# Designing a nanobody against a putative phage-associated protein

The target is a bacterial protein annotated as putatively phage-associated, and the sequence used here may be just one domain of it.

Target sequence: MTTARDVAEYILQLADSEVSDNDVTNLKLQKLVYYVQGFHLAMFDKTVFSDPIAPWQYGPVVSELYHTYKENGGSVIKPTAEYTPTEAFSEEQENLIKEVFNVYGQFSAWKLRDMTHQELPWIEADELKLPEIKVETMRTFFKDHIN

The site is mostly helical and mixes hydrophobic and polar residues. It takes in F39 to F44, E92 to Y104, and the end of the chain from K143 to N147. The binder is a nanobody, a single antibody domain with three binding loops, CDR1 to CDR3.

Starting nanobody: QVQLQESGGGLVQAGGSLRLSCAASGSIYGIFYAGWYRQAPGKEREFVAGIKWGGRTNYADSVKGRFTISRDNAKNTVYLQMNSLKPEDTAVYYCAVGNALIVDVDLYNLDDYDYWGQGTQVTVSS

Structure prediction before any mutation:
């Protein structure tokens, strides 16, 4: 199984290879990783990573992944040189990550936070004070998105 | 950018069948919803059938039971099987797609589709 860091590093490679102003900071990266998991659940009925997602006030965050990039502070993150993923993504998974980056990567971290605060997965976890966002709430919410 | 190529149109007698194909190419990454629309001379383009990425389908009342929309995600191709064709089915048929990650898609609303094919003529003679 791939990890949240495998997804994050793939996104960073996409951002690094494009001539764009879609710079990716730590909190923005967390939101993009969250959206990849949500749509992966919707499309493939399973998670792309097993890392829990916490309902922070700054939006959904994979806490361990946030720590991985904490030395960047609020600065743009470059992909890790010679990063080796746990396993290769399938072509369908790569297509999903690319499309999430195309659609959601255009928004700022602040805008993505605002968007997630209006969506049931974060709202439920925040209102019920859950330590993590429920996978089944994400599955249902994101399935309704694409059906 | 996405390019759509329809094929499979032609002339057929009433009661006959045709299968239309729409091959999608470009940067849509296979993550799309699709629709078939048709336009007869002097009329507005009208909805025929639509299919979401997840496979849910919708049909215009005039074609229910006769037409079937399907998709082959490996080939990025959408199909319209048209059975029991009638002269009133005569039209130019257009396929259309949009990005499946966009919220609140209405398959019946032609403004919700981002990319359109050039159309293929279907003519049903009596």
């Amino acid at each position: 199984m791939t990890t949240a860091r495998d997804v994050a590093e793939y996104i960073l490679q996409l951002a690094d290879s494009e001539v764009s102003d879609n710079d990716v900071t730590n909190l923005k990266l967390q939101k993009l990783v969250y959206y990849v998991q949500g749509f992966h659940l919707a499309m493939f009925d399973k998670t792309v990573f097993s890392d829990p997602i916490a309902p922070w006030q700054y939006g959904p965050v994979v806490s361990e992944l946030y720590h991985t990039y904490k030395e960047n502070g609020g600065s743009v993150i470059k992909p890790t040189a010679e990063y080796t993923p746990t396993e290769a993504f399938s072509e369908e998974q790569e297509n999903l990550i690319k499309e999430v980056f195309n659609v959601y990567g255009q928004f700022s971290a602040w805008k993505l936070r605002d968007m997630t605060h209006q969506e049931l997965p974060w709202i439920e976890a925040d209102e019920l004070k859950l330590p993590e966002i429920k996978v089944e709430t994400m599955r249902t919410f994101f399935k309704d998105h694409i059906n | 950018q996405v390019q759509l190529q329809e094929s499979g149109g032609g002339l057929v007698q009433a009661g006959g069948s045709l299968r239309l194909s729409c091959a999608a190419s470009g940067s849509i990454y296979g993550i799309f919803y699709a629709g078939w629309y048709r336009q007869a001379p002097g009329k507005e383009r009208e909805f025929v059938a639509g299919i979401k990425w997840g496979g849910r389908t919708n049909y215009a009342d005039s074609v229910k039971g006769r037409f079937t929309i399907s998709r082959d995600n490996a080939k990025n191709t959408v199909y319209l099987q048209m059975n029991s064709l009638k002269p009133e089915d005569t039209a130019v048929y257009y396929c259309a797609v949009g990005n499946a990650l966009i919220v609140d898609v209405d398959l019946y609303n032609l403004d919700d589709y981002d990319y359109w094919g050039q159309g293929t003529q279907v003519t049903v003679s009596s």

All structures here are computed, and every verdict on binding comes from a prediction of the interface, with nothing measured. Numbering runs sequentially along each chain and follows no antibody scheme. Replacements are always in the nanobody, and each trial is compared with the baseline, the best design so far.

## Trial 1: A100H

A100 in CDR3 only grazes target I146. With histidine here, the nanobody is predicted to bind more weakly. The variant has no reliable pose, so the contacts offer no explanation.

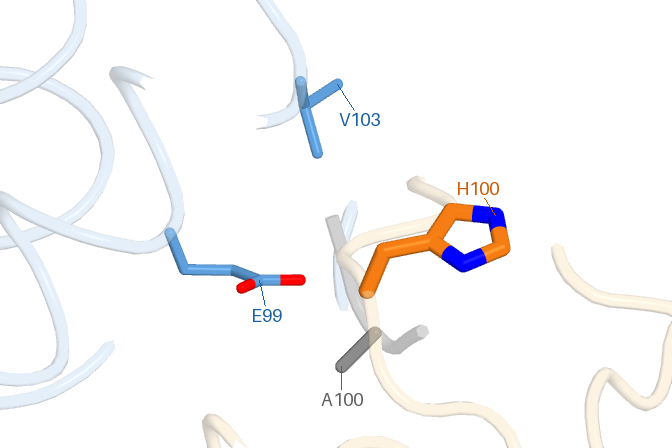
A100H laid onto the baseline's pose near target E99 and V103, with the old side chain gray, the new one orange and target residues blue. In every panel, a dashed line is a polar contact in that particular model; some don't hold up in repeat predictions, and the text doesn't count them.

## Trial 2: I31G/G54D/N99T

I31 in CDR1 lies against target M43, N95, L96 and E99. G54 in CDR2 brushes target I146 and N147, while N99 in CDR3 hydrogen-bonds to target E99. Predicted binding weakens, and the complex cannot be placed with confidence. Removing the isoleucine side chain may cost hydrophobic contact, though any of the replacements could be responsible.

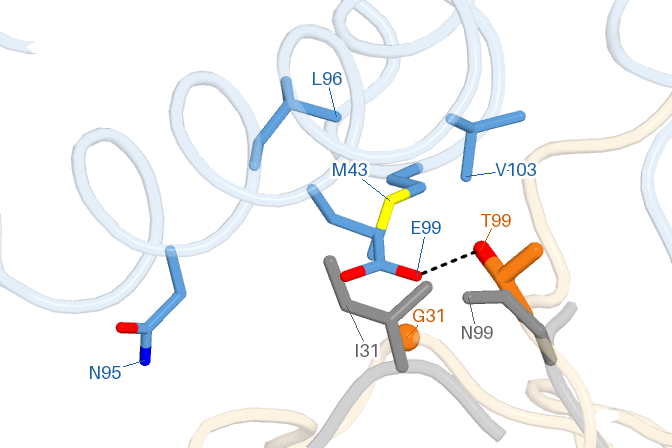
I31G and N99T with target M43, N95, L96, E99 and V103.

## Trial 3: Y29A/L101M

Y29 in CDR1 rests against target N95, K98 and E99. L101 in CDR3 contacts target F39, E99 and V100, and its backbone hydrogen-bonds to target Y104. The pair is predicted to bind more weakly, with no dependable pose. Either the missing ring or the more flexible methionine might loosen the fit.

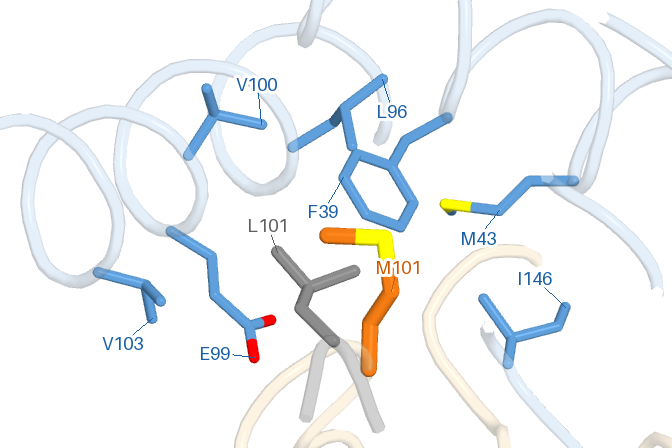
L101M with target F39, M43, L96, E99, V100, V103 and I146.

## Trial 4: V105P

V105 in CDR3 makes no lasting contact with the target. Proline gives weaker predicted binding and leaves the pose uncertain. Because proline restricts the backbone and lacks an amide hydrogen, it may disturb the shape of the loop.

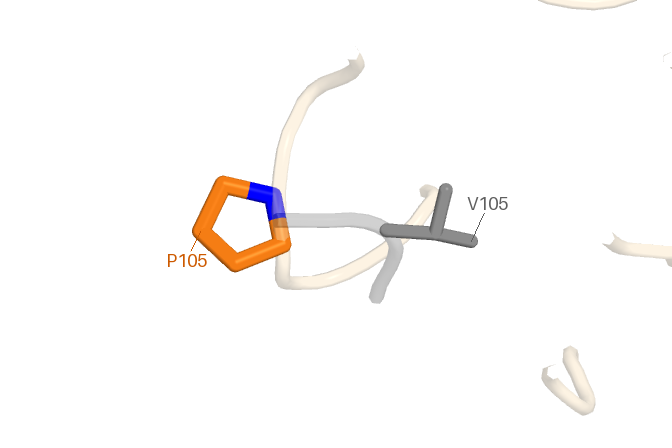
V105P, with no target residue near enough to be drawn.

## Trial 5: Y29W/G54F/L101Y

Larger aromatics replace Y29 beside target N95, K98 and E99, G54 near target I146 and N147, and L101 against target F39, E99 and V100. This variant is expected to bind more weakly. No trustworthy pose emerges, so crowding is only a guess.

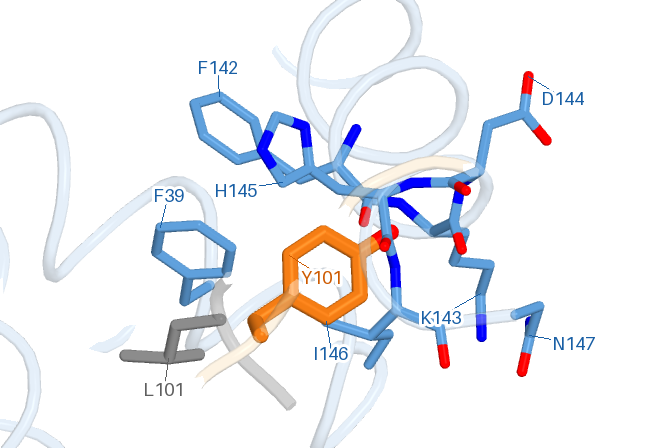
L101Y laid onto the baseline's pose, with target F39 and F142 through N147.

## Trial 6: N99F

Phenylalanine replaces the asparagine that hydrogen-bonds to target E99. The prediction is for weaker binding, without a settled pose. The ring cannot make that bond and may be too bulky for this position.

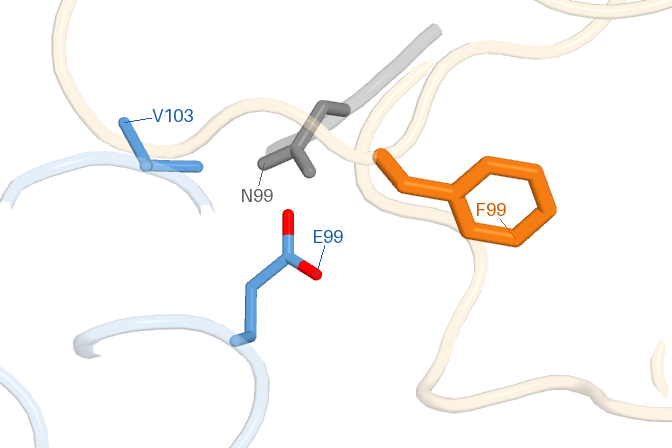
N99F with target E99 and V103.

## Trial 7: A100I/L101V/V103S

In CDR3, A100 grazes target I146, L101 meets target F39, E99 and V100, and the nanobody's V103 leans against target H145. Together the replacements are predicted to weaken binding, and the pose is unresolved. Shorter side chains at 101 and 103 could lose contact, or the branched isoleucine could strain the loop.

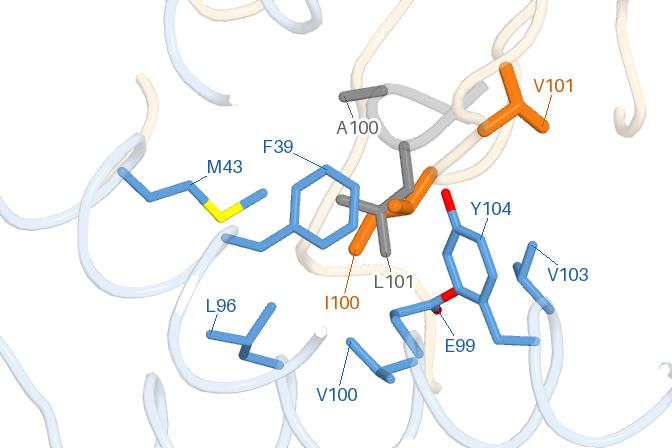
L101V and A100I with target F39, M43, L96, E99, V100, V103 and Y104.

## Trial 8: G30F

G30 in CDR1 has no side chain and no steady contact with the target. With phenylalanine, the nanobody is predicted to bind more tightly, and G30F enters the baseline.

The ring settles against target M43, F44, N95 and L96, a largely hydrophobic patch whose burial probably explains the gain. Its neighbors adjust: I31 leaves target M43 and L96, Y29 leaves target E99, and F32 now reaches target M43 and E99. In CDR2, R56 gains contact with target N147.

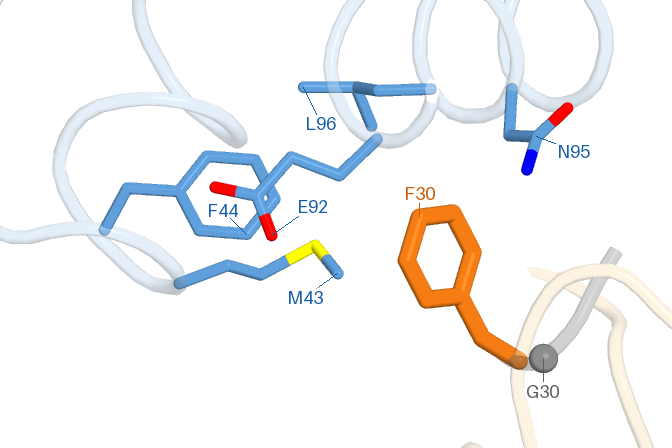
G30F with target M43, F44, E92, N95 and L96.

## Trial 9: G54L

G54 makes only slight contact with target I146 and N147. Leucine leaves predicted binding about the same and is not kept. It lies against target K143, I146 and N147 and forms a backbone hydrogen bond to the last. However, the backbones of G55 and R56 lose their bonds to target N147, and L101 leaves target V100, so gains and losses may cancel.

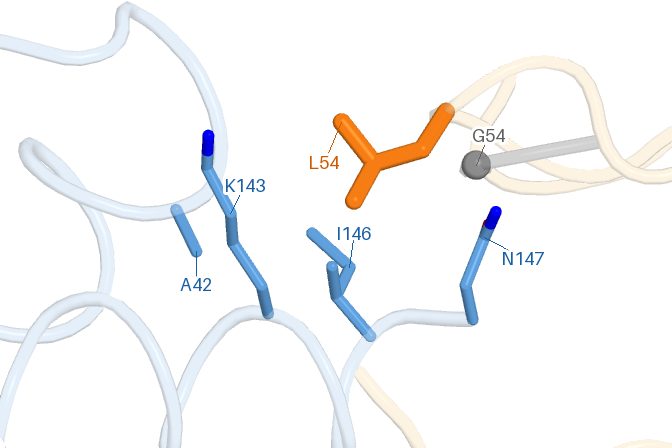
G54L with target A42, K143, I146 and N147.

## Trial 10: G55S

The backbone of G55 in CDR2 hydrogen-bonds to target N147. The serine variant is predicted to bind about as tightly, so the baseline stands. S55 merely brushes target N147, and L101 loses contact with target V100, V103 and Y104. These interactions appear to be individually modest contributors.

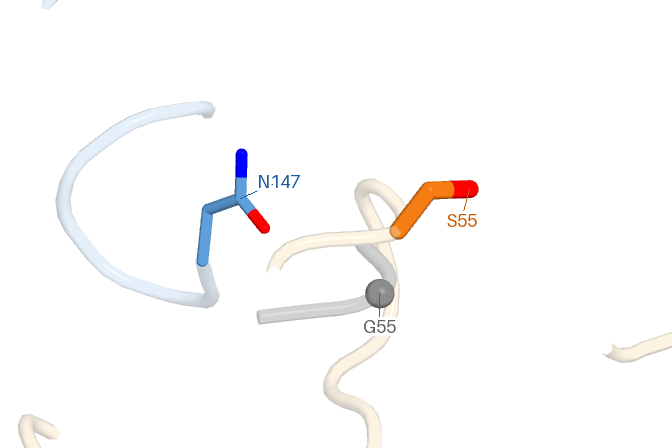
G55S with target N147.

## Trial 11: K52Y/R56T

K52 and R56 in CDR2 both lie against target N147, to which the R56 backbone also hydrogen-bonds. Predicted binding becomes far weaker, and no credible pose remains. Both long, positive side chains are gone, and they may suit the negative carboxylate that ends the target chain as modelled. Their separate roles are untested.

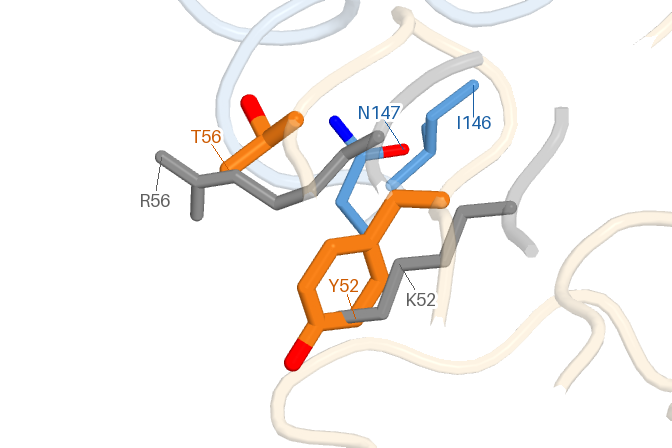
K52Y and R56T with target I146 and N147.

## Trial 12: Y29W/N99S

In this baseline, Y29 contacts target N95 and K98, and N99 only skims target E99. The variant is predicted to bind much more weakly and has no reliable pose. Tryptophan may be too large beside the helix, but the serine cannot be excluded as the cause.

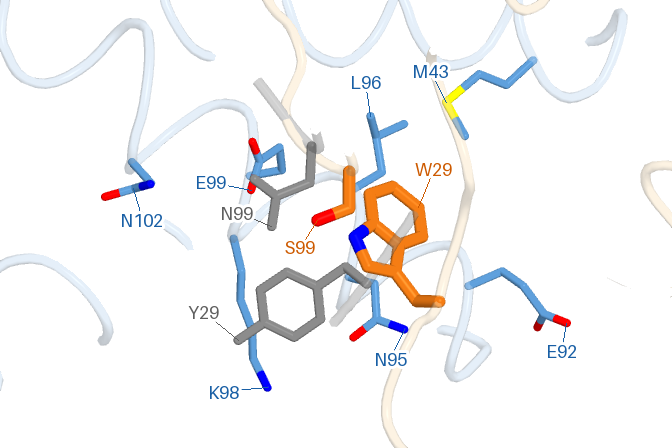
Y29W and N99S with target M43, E92, N95, L96, K98, E99 and N102.

## Trial 13: N99A/A100H

N99 skims target E99, and A100 lightly touches target E99 and V103. This pair is predicted to bind far more tightly, and both replacements join the baseline.

H100 lies against target E99 and hydrogen-bonds to it, a natural pairing of imidazole with carboxylate. A99 stays at the fringe. Elsewhere, W53 gains a hydrogen bond to the backbone of target M43, and D104 forms a backbone-to-backbone bond with target H145, while L101 leaves target V100, V103 and Y104.

A100H alone weakened predicted binding in trial 1. The smaller A99 may give histidine room, or F30 may hold the nanobody where histidine is useful. The trials do not distinguish these ideas or isolate either replacement's share.

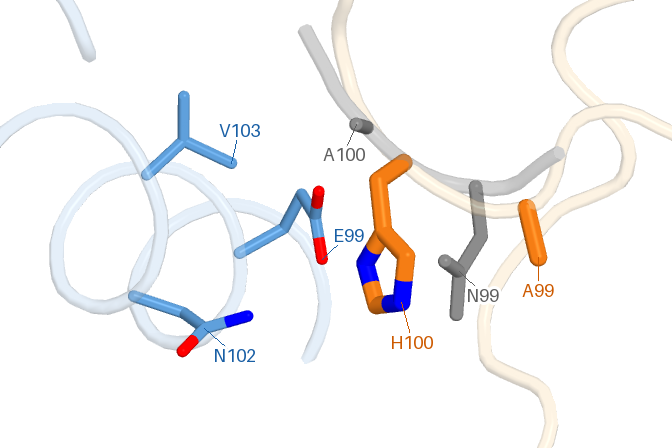
A100H and N99A with target E99, N102 and V103.

## Trial 14: I102V

I102 in CDR3 just reaches target H145. Shortening it to valine makes little difference to predicted binding, and the baseline is retained. V102 has no steady target contact, and R56 loses a hydrogen bond to the backbone of target N147. The extra carbon of isoleucine seems to contribute little.

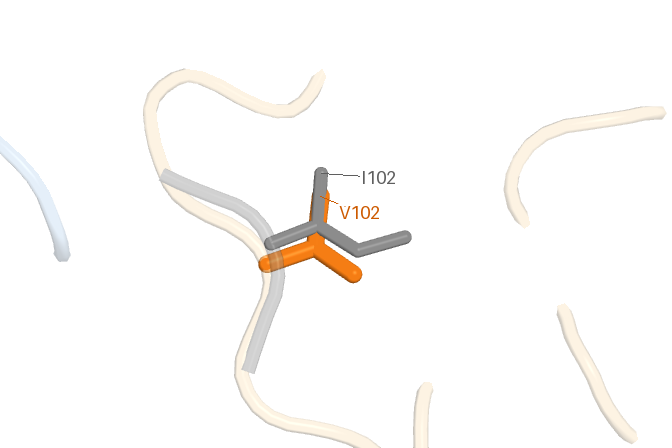
I102V, with no target residue near enough to be drawn.

## Trial 15: W53Y/V103P/V105P

W53 in CDR2 contacts target M43 and I146 and hydrogen-bonds to the backbone of each. The nanobody's V103 meets target F39 and H145, while V105 has no steady partner. Far weaker binding is predicted for the combination.

The pose shifts. Y53 keeps target I146 but loses M43, and neither proline holds a contact. Y29 and F30 gain backbone bonds to target E99, but F30 leaves target F44, F32 leaves target E99, and G55 loses its bond to target N147. The prolines may distort CDR3, although the tyrosine's part is unresolved.

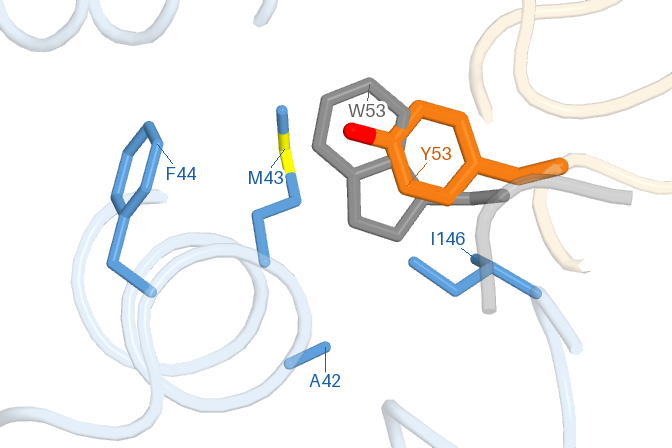
W53Y with target A42, M43, F44 and I146.

## Trial 16: V105P

V105, still without a steady target contact, is replaced alone in the current baseline. The nanobody is predicted to bind far more weakly, and its pose becomes uncertain. Together with trial 4, this suggests that position 105 matters through loop shape. This proline could also be enough to explain trial 15.

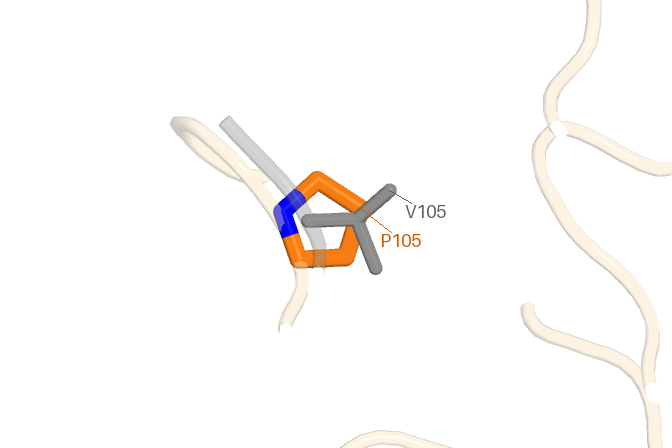
V105P, with no target residue close enough to appear.

## Trial 17: Y29D/L101I

Y29 rests against target N95 and K98. L101 contacts target F39 and E99, with a backbone hydrogen bond to the latter. Predicted binding is essentially unchanged, and neither replacement is kept. D29 gives up target K98 but contacts and hydrogen-bonds to target N95, while I101 preserves leucine's interactions. A ring therefore seems optional at 29, and a similarly sized aliphatic residue appears to serve at 101.

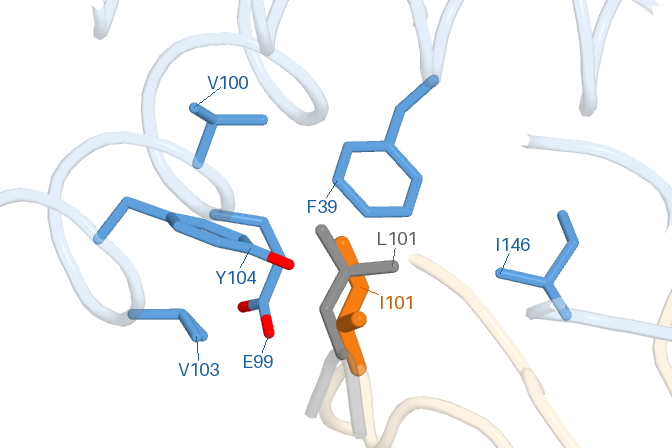
L101I with target F39, E99, V100, V103, Y104 and I146.

## Trial 18: W53Y/G54L/I102V

W53 contacts and hydrogen-bonds to target M43 and I146, the G54 backbone bonds to target N147, and I102 grazes target H145. The variant is predicted to bind more tightly and becomes the baseline.

Y53 retains both contacts and the backbone bond with target I146, though not the bond to target M43. L54 keeps the backbone bond to target N147 and lies against target K143, I146 and N147. V102 still grazes target H145, while D104 loses its bond to that residue.

G54L, on an earlier baseline, and I102V each changed little alone, and W53Y is never tried alone. The smaller ring may let leucine fit better, but the gain can be credited only to the combination.

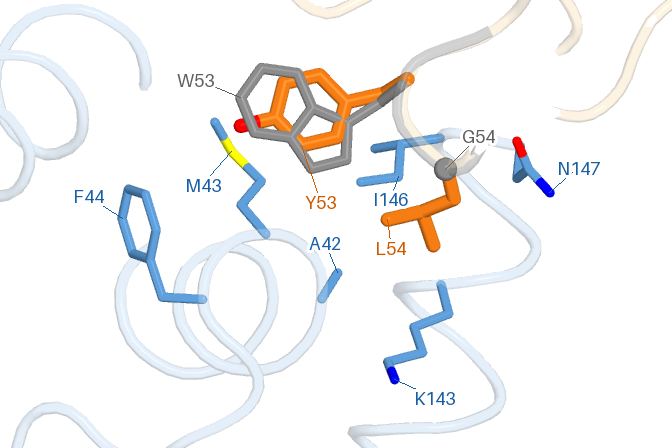
W53Y and G54L with target A42, M43, F44, K143, I146 and N147.

## The resulting design

The best design overall comes from trial 18 and carries G30F/W53Y/G54L/N99A/A100H/I102V. It is predicted to bind far more tightly than the starting nanobody, with a confidently modelled interface.

Final nanobody: QVQLQESGGGLVQAGGSLRLSCAASGSIYFIFYAGWYRQAPGKEREFVAGIKYLGRTNYADSVKGRFTISRDNAKNTVYLQMNSLKPEDTAVYYCAVGAHLVVDVDLYNLDDYDYWGQGTQVTVSS

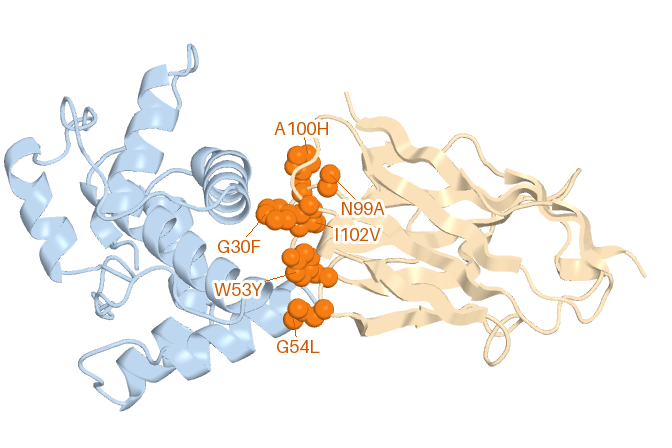
The final complex, with the target pale blue, the nanobody pale orange and side chains that differ from the start shown as orange spheres.

## What this target wants from a binder

In CDR1, the predictions favor an aromatic residue at 30 covering target M43, F44 and L96, the clearest gain from a single replacement. F32 adds contact with target M43 and E99. Position 29, beside target N95, appears to accept tyrosine or aspartate.

In CDR2, they favor an aromatic at 53 against target M43 and I146, with tyrosine accompanied by leucine at 54. K52, R56 and backbone hydrogen bonds from this loop engage target N147, an arrangement that could differ if the natural chain continues beyond it.

In CDR3, they favor histidine at 100 to hydrogen-bond with target E99, in the company of A99 and F30. Leucine or isoleucine at 101 meets target F39, and valine at 103 meets target H145.

The predictions argue against proline at 105, against phenylalanine at 99 in the starting design, and against the combined K52Y/R56T. Tryptophan at 29 appears only in variants with weaker predicted binding, though never alone. A replacement that is neutral or harmful by itself can still belong to a favorable combination, so each is best judged alongside its neighbors.